A binder for this site on an alcohol dehydrogenase from unclassified Atribacterota faces a mixed chemical problem: it has to cover hydrophobic side chains while satisfying the backbone groups and charges among them. The design is a minibinder of 83 residues. All structures and binding effects here are computed rather than measured, so they may be mistaken.

Target sequence, possibly a single domain: MEINLNFTIFIPSKIMVGNNAIENIGEEATKFGASKVLIITDVGIVKSGIMDKVRRILENRNLKVGVFEGVEPEPHTRVVYDCIKEMEGENYDLLVGIGGGSSIDVTKAVSVLVTNKGKLDDYYGFDKVKKPGLKKIQIPTTAGTGSEVTNVSVLIDENEEKVVIYSPYLYADLAIVVRILGKLFFKEIKI

Starting binder: SKEQEAIGQQIVDQLILGLALGSGEEVLDVKLAKDTIEKLIQENPEFRSLFKEAIKNPKGKDFKDTMEKTFDILLKQYLKEKQ

The two are predicted to dock like this:
């Protein structure tokens, strides 16, 4: 198989790193012009107190904040639809994904489905997403996934089969990454 | 192919994340990171060969080792370009 290296390289707009980087999320959300933010996460992150910390920082900037905590270890497509149903009529203009790869990938899919409409299976494969999604900030809490900086969303469909969306519109507008002392990103991240 | 380009992009994404974690910066200079990768692909035969190998065998047993070697070259060059 011949390898062609003459392709366009895309990168996310911004990556912030450090133990205190999360403190900047309020200012960054304001720079995006946000007014109503939806946090997309799982119950483990809620119980850890991380979601409450992010919410307080955003609310201190006078942003309205909703929370969708229905993400499960398996990123089922039904979770994307559940999230969108909760968003109907609410005028959310910024997403914040917090958690492991499941929360990050669900956030990517919600972001583009809200703006592009239709069903998720309209977008499986390459270059099917035709316009930008909602802006999104991604806060990974587990090491080694890398989803916070990629243009790929991997979900599990109603038949328990893996499905994939590839698009430059899936990149986070901002990734906030907690530094792992002395470890490569292939190691577990603790917050 | 689109598949190869997608794999290549994911390899770049992993290298960019590695730079963010390894460079010591609070805000990664993503433009410099991109420019450095593009320069190494064009001008460094060792980097180019490793990058092609990673794309060819992204699920192979040697992928992690290939990525670590690729990243070591990138990090060194990126830090040089920063000064």
């Amino acid at each position: 198989m011949e390898i062609n290296l003459n392709f366009t390289i895309f990168i996310p707009s911004k990556i912030m790193v450090g133990n205190n980087a999360i403190e900047n999320i309020g200012e960054e959300a304001t720079k995006f012009g946000a007014s109503k933010v939806l946090i997309i996460t799982d119950v483990g992150i809620v119980k850890s107190g991380i979601m409450d910390k992010v919410r307080r920082i955003l609310e201190n900037r006078n942003l309205k904040v909703g929370v969708f905590e229905g993400v499960e270890p398996e990123p089922h497509t039904r979770v994307v639809y559940d999230c969108i149903k909760e968003m109907e009529g609410e005028n959310y203009d910024l997403l914040v994904g917090i958690g492991g790869g499941s929360s990050i990938d669900v956030t990517k899919a919600v972001s583009v489905l809200v703006t592009n409409k239709g069903k998720l299976d309209d977008y499986y494969g390459f270059d099917k997403v035709k316009k930008p999604g909602l802006k999104k900030i991604q806060i990974p809490t587990t090491a080694g996934t890398g989803s916070e900086v990629t243009n790929v969303s991997v979900l599990i469909d109603e038949n328990e089969e893996k499905v994939v969306i590839y698009s430059p519109y899936l990149y986070a507008d901002l990734a906030i990454v907690v530094r792992i002392l002395g470890k490569l990103f292939f190691k577990e991240i603790k917050i | 192919s689109k598949e190869q380009e997608a794999i290549g992009q994911q390899i770049v994404d992993q290298l960019i994340l590695g730079l963010a974690l390894g460079s010591g910066e609070e805000v990664l200079d993503v433009k410099l990171a991109k420019d450095t990768i593009e320069k190494l692909i064009q001008e460094n035969p060792e980097f180019r060969s490793l990058f092609k190998e990673a794309i060819k065998n992204p699920k192979g047993k040697d992928f992690k080792d290939t990525m670590e070697k690729t990243f070591d070259i990138l990090l060194k060059q990126y830090l040089k370009e920063k000064q």

Each variant is compared with the parent sequence, the best design up to that point. Mutated residues always belong to the binder.

Q: Binder V12 rests on target I9, and the backbone of E25 hydrogen-bonds to target R179. What do V12->I and E25->R do?

A: Predicted affinity decreases. I12 adds contact with target F7, but R25 loses the hydrogen bond. Placing one arginine near another may be unfavorable, though either mutation could be responsible.

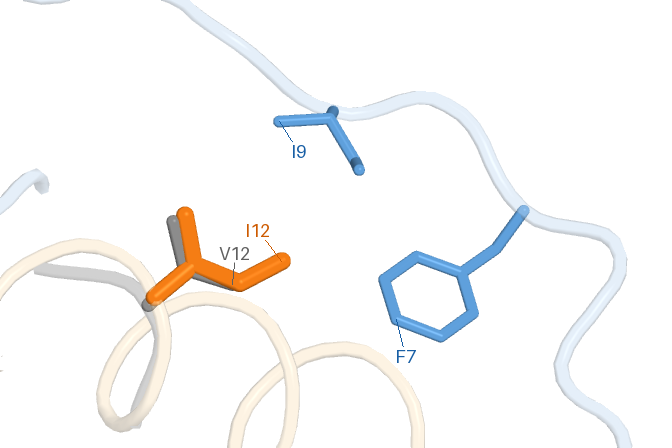
V12->I beside target F7 and I9, with the old side chain gray, the new one orange and target residues blue. Only one of the repeated predictions is pictured each time, with dashes for its possible hydrogen bonds; the text follows the consensus of the predictions, so the two can differ.

Q: D13 lies against target V149 and T150 and hydrogen-bonds to Y171, while L21 grazes target V177 to R179. How do D13->L and L21->Y fare?

A: They are predicted to weaken binding greatly. No reliable bound arrangement emerges, so new contacts cannot explain the result.

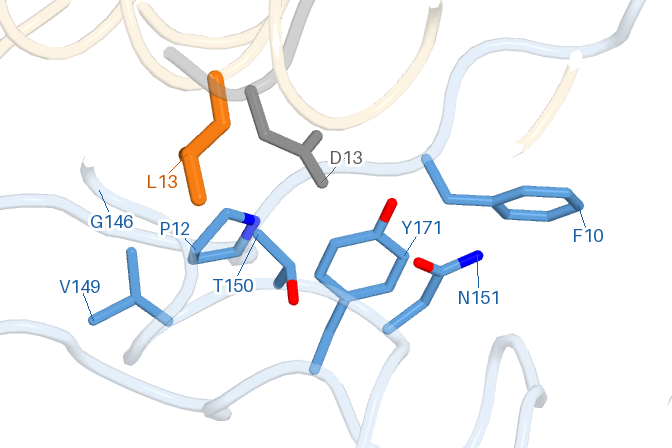
D13->L with target V149, T150 and Y171.

Q: G18 has no lasting contact, E26 pairs its backbone with target V17, and K34 lies on target I9 and I11. What follows from G18->Y, E26->I and K34->F?

A: The set is predicted to be deleterious. Y18 reaches target L184 to F186 and the other two keep their partners, but binder I16 and L28 lose packing on target I11 and I15. The added bulk may unsettle that hydrophobic patch.

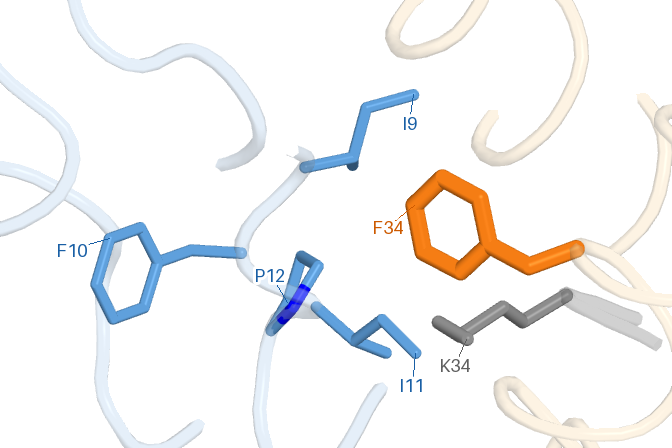
K34->F beside target I9 and I11.

Q: L28 meets target I15 through both packing and a backbone hydrogen bond, and I41 touches target L5. What about L28->S with I41->H?

A: Predicted affinity falls. S28 keeps the backbone pairing but trades packing for another hydrogen bond, and H41 touches target N4 and L5. Binder V12, I16 and V30 lose contacts too, suggesting that polar replacements loosen the hydrophobic face.

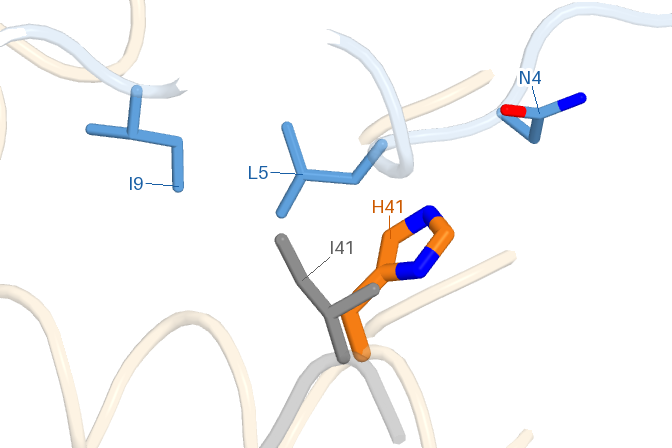
I41->H near target N4 and L5.

Q: K2 lies on target F126 and forms a salt bridge with D127, and E26 pairs with target V17. What happens with K2->R and E26->D?

A: The pair is predicted to be neutral, and the parent sequence stays. Both interactions survive, probably because arginine keeps the positive charge and backbone pairing asks little of the side chain.

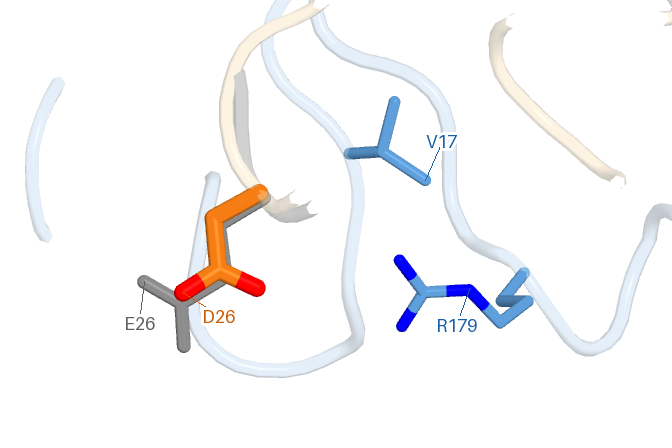
E26->D near target V17 and R179.

Q: Q9 hydrogen-bonds to the backbone of target F10, Q9 and D13 both bond to target Y171, and V27 touches target K14 and M16. What comes of Q9->F, D13->V and V27->L?

A: Predicted affinity drops sharply, and the complex cannot be modelled with confidence. Neither phenylalanine nor valine can make those side-chain hydrogen bonds, which may contribute.

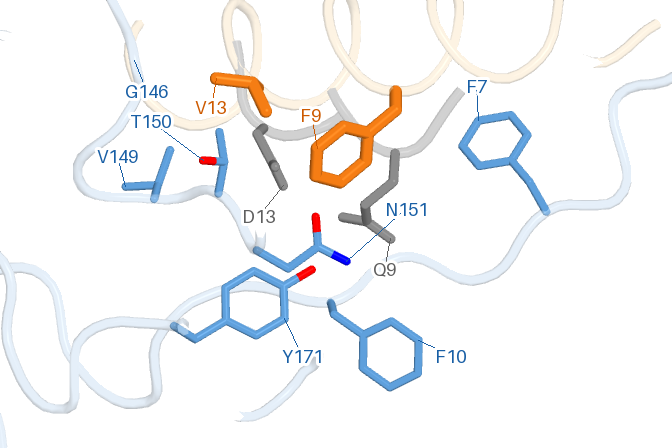
Q9->F and D13->V with target F10, V149, T150 and Y171.

Q: I16 sits on target I11, and K56 just brushes target I3. How do I16->V and K56->Q compare?

A: Predicted affinity is essentially unchanged, so neither is kept. V16 only grazes target I11 and I15, and Q56 has no stable partner, implying some slack at these positions.

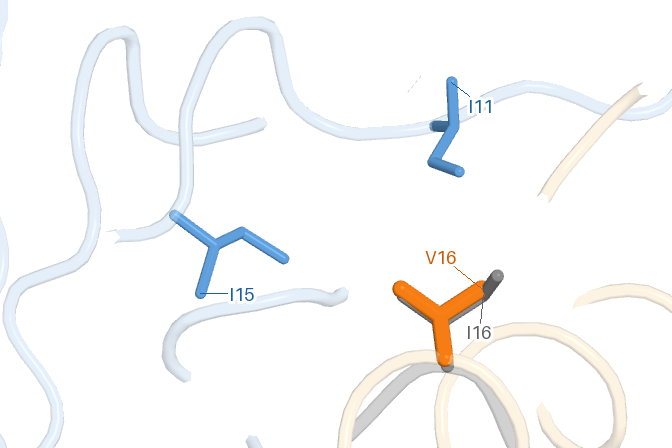
I16->V beside target I11 and I15.

Q: D13 bonds to target Y171, and V30 covers target I11 and I15. What is the effect of D13->S and V30->A?

A: This variant is predicted to weaken binding. S13 bonds to the backbone of target V149 instead, A30 loses I15, and binder Q9 shifts from target F10 toward F7 and T8. Reduced hydrophobic cover is one plausible cost.

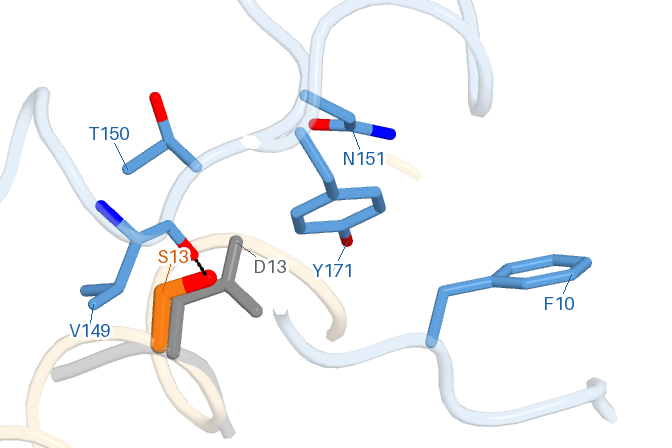
D13->S with target V149, T150 and Y171.

Q: K2 pairs with target D127, D13 bonds to target Y171, and Q14 skims target F186. What do K2->E, D13->E and Q14->N give?

A: A decrease in affinity is predicted. E13 retains the Y171 bond and adds one to the backbone of target N151, and N14 bonds to that of target K187. E2 loses its contacts, however, so reversing the charge beside D127 may outweigh those gains.

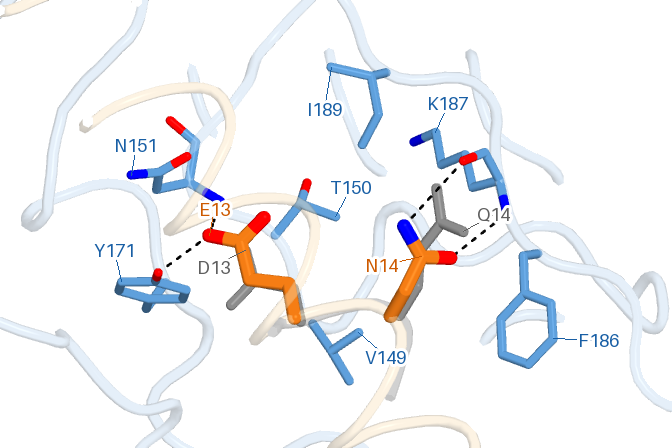
D13->E and Q14->N with target N151, Y171, F186 and K187.

Q: E26 pairs with target V17, and K34 spans target I9 and I11. How does E26->Q with K34->F turn out?

A: It is predicted to be deleterious. Q26 keeps its pairing, but F34 touches only I9, and binder I16 and V30 lose contacts. Both variants carrying F34 detach I16 from target I11, hinting that the ring fits less well than lysine's flexible chain.

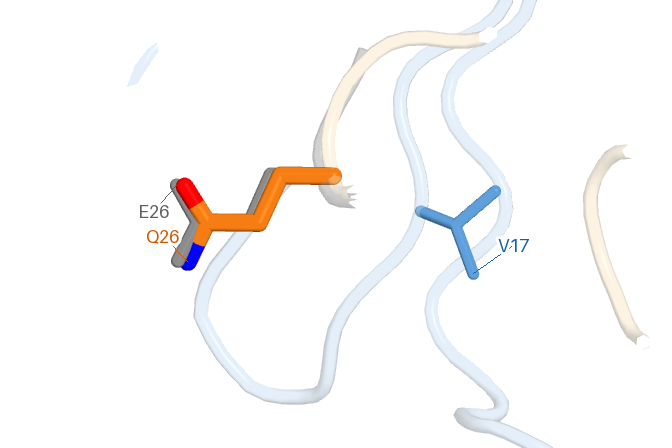
E26->Q beside target V17.

Q: E5 touches target F7, L17 nestles against target V149 and V177, and G24 is just within reach of target R179. What about E5->R, L17->I and G24->A?

A: Predicted affinity decreases steeply. R5 and A24 keep their neighbors, but I17 leaves V177 for target G146 and E148, and binder K2 loses its salt bridge. Leucine's shape may matter here, beyond its hydrophobicity.

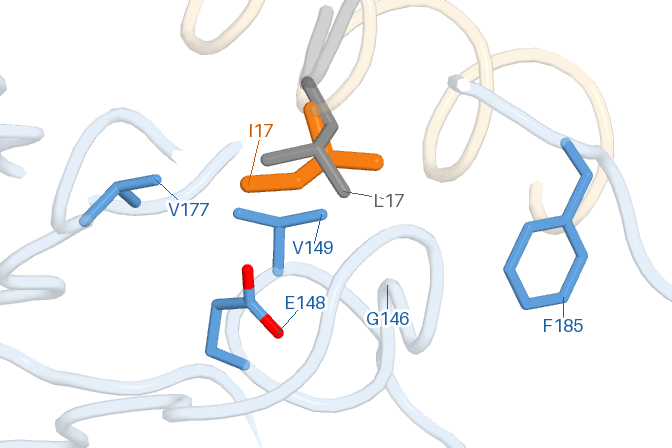
L17->I among target G146, E148, V149 and V177.

Q: L21 makes only glancing contact with target V177 to R179, and K59 has no regular partner. What results from L21->Q and K59->D?

A: The pair is predicted to strengthen binding and becomes the parent sequence. Q21 lies against target V177 and I180, pairing backbones with I180, while D59 grazes target E188 to K190. Binder P58 now pairs with target I189, F63 touches target E188, and E68 forms a salt bridge with target K183. A better hold on the target's C-terminal stretch probably explains the gain, although the two mutations cannot be separated.

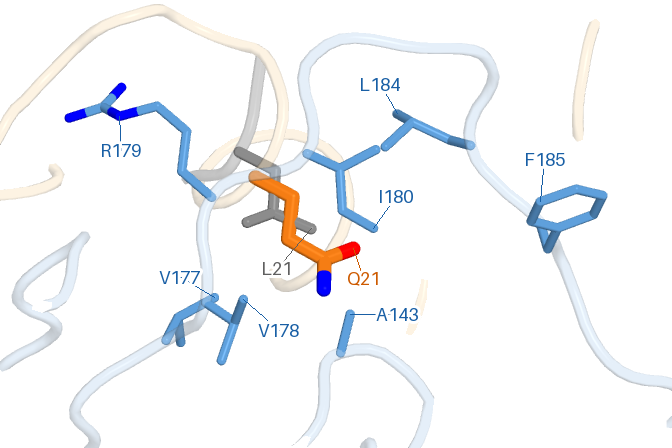
L21->Q beside target V177, V178, R179 and I180.

Q: In this parent, D13 touches target T150 and Y171, L17 target V149 and V177, and I41 target L5. What do D13->E, L17->E and I41->Q do?

A: They are predicted to be strongly deleterious. E13 gains a bond to the backbone of target N151, but Q41 scarcely touches the target, and E17 loses its packing and lies near target E148. Repulsion between these glutamates is a likely contributor.

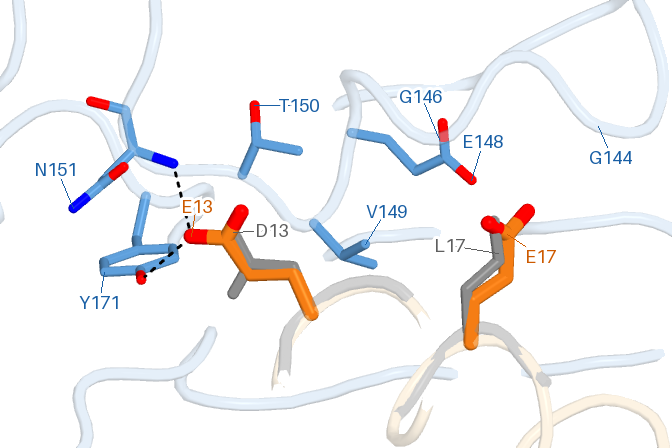
D13->E and L17->E with target E148, V149, N151 and Y171.

Q: Q9 hydrogen-bonds to target F10 and Y171, and M67 leans on target F186. How do Q9->M and M67->I fare?

A: A large loss of affinity is predicted. I67 still meets F186, and M9 lies against target F7, F10 and Y171 without hydrogen bonds. Packing alone appears a poor substitute for glutamine's amide.

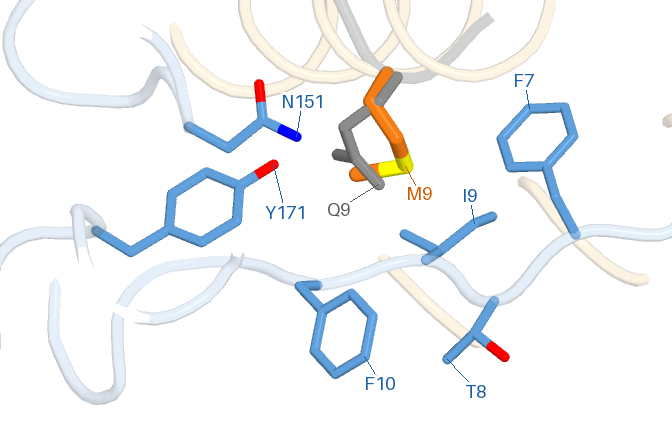
Q9->M among target F7, F10 and Y171.

Q: D13 bonds to target Y171, and F63 covers target K187 to I189. What happens with D13->A and F63->L?

A: The combination is predicted to be neutral and is not carried forward. A13 touches only target V149 and L63 only target E188, while binder Q9 gains a bond to the backbone of target T8. That may compensate, and it suggests that the bond from D13 to Y171 is dispensable here.

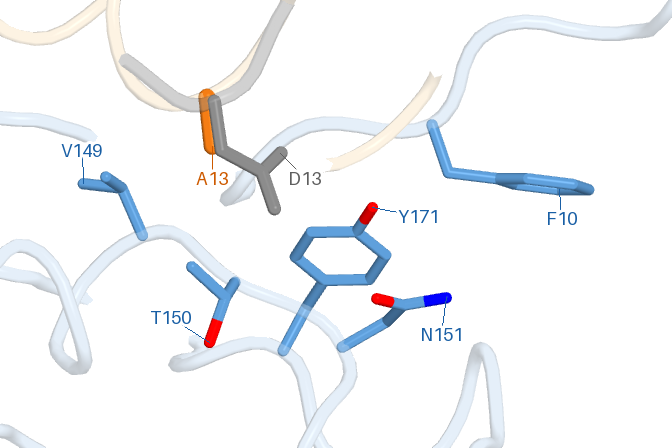
D13->A with target V149, T150 and Y171.

Q: G22 has no consistent contact, V27 touches target M16, and K64 brushes target F186. What follows from G22->M, V27->E and K64->E?

A: Predicted affinity increases, making this the parent sequence. M22 reaches target L184, E27 lies against target K14, and E64 skims target L184 to F186. Binder Q21 also bonds to the backbone of target V178. New hydrophobic cover and an acid near a lysine could both help, but neither is tested alone.

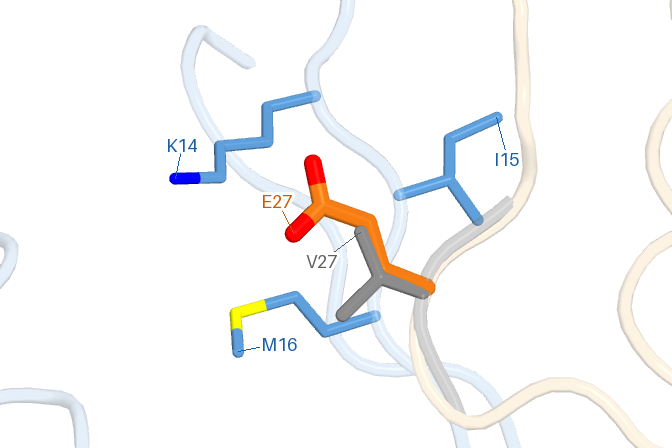
V27->E beside target K14, I15 and M16.

Q: D13 touches target T150 and Y171, M67 target F186, and F71 target L184 and F186. What comes of D13->S, M67->F and F71->Y?

A: They are predicted to weaken binding severely. S13 bonds to the backbone of target V149, F67 merely grazes L184, and Y71 loses contact. Uncovering F186 probably hurts, as may the loss of binder Q9's packing on target F10 and Y171.

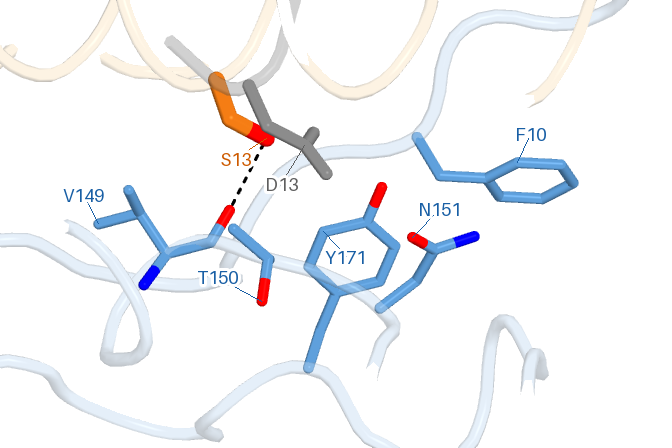
D13->S among target F10, V149, T150 and Y171.

The best design overall carries L21->Q, G22->M, V27->E, K59->D and K64->E. Its interface is modelled with confidence, and its predicted affinity is far above that of the start.

Final binder: SKEQEAIGQQIVDQLILGLAQMSGEEELDVKLAKDTIEKLIQENPEFRSLFKEAIKNPDGKDFEDTMEKTFDILLKQYLKEKQ

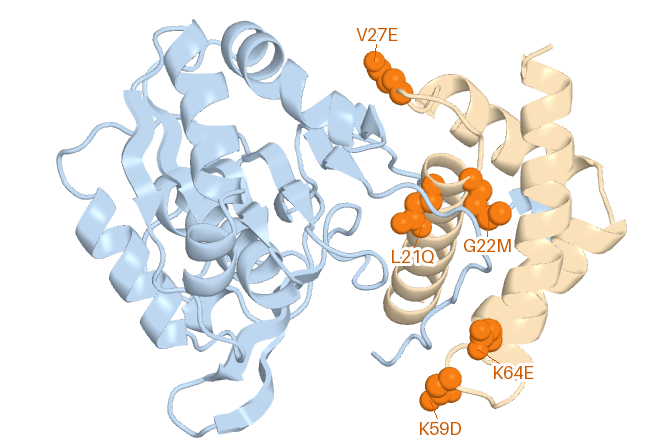
The whole final complex, with the target pale blue, the binder pale orange and side chains that differ from the start as orange spheres.

For this target, the predictions favor a hydrogen-bonding glutamine at binder position 9, facing target F10 and Y171, and a positive side chain at position 2 beside target D127. They favor leucine at 17 against target V149 and V177, and aliphatic packing from binder L28, V30 and K34 on target I9, I11 and I15. Binder positions 26 and 28 pair backbones with the target's strand. Aspartate suits position 13, although alanine is tolerated in one combination.

The predicted gains come with binder Q21 and P58 pairing with target I180 and I189, M22, M67 and F71 covering target L184 and F186, and E27 and E68 near target K14 and K183. Since every variant combines mutations, the warnings are inferences: avoid acids at binder positions 2 and 17, nonpolar replacements at 9, phenylalanine at 34, and changes that expose the hydrophobic patches around target I15 and F186.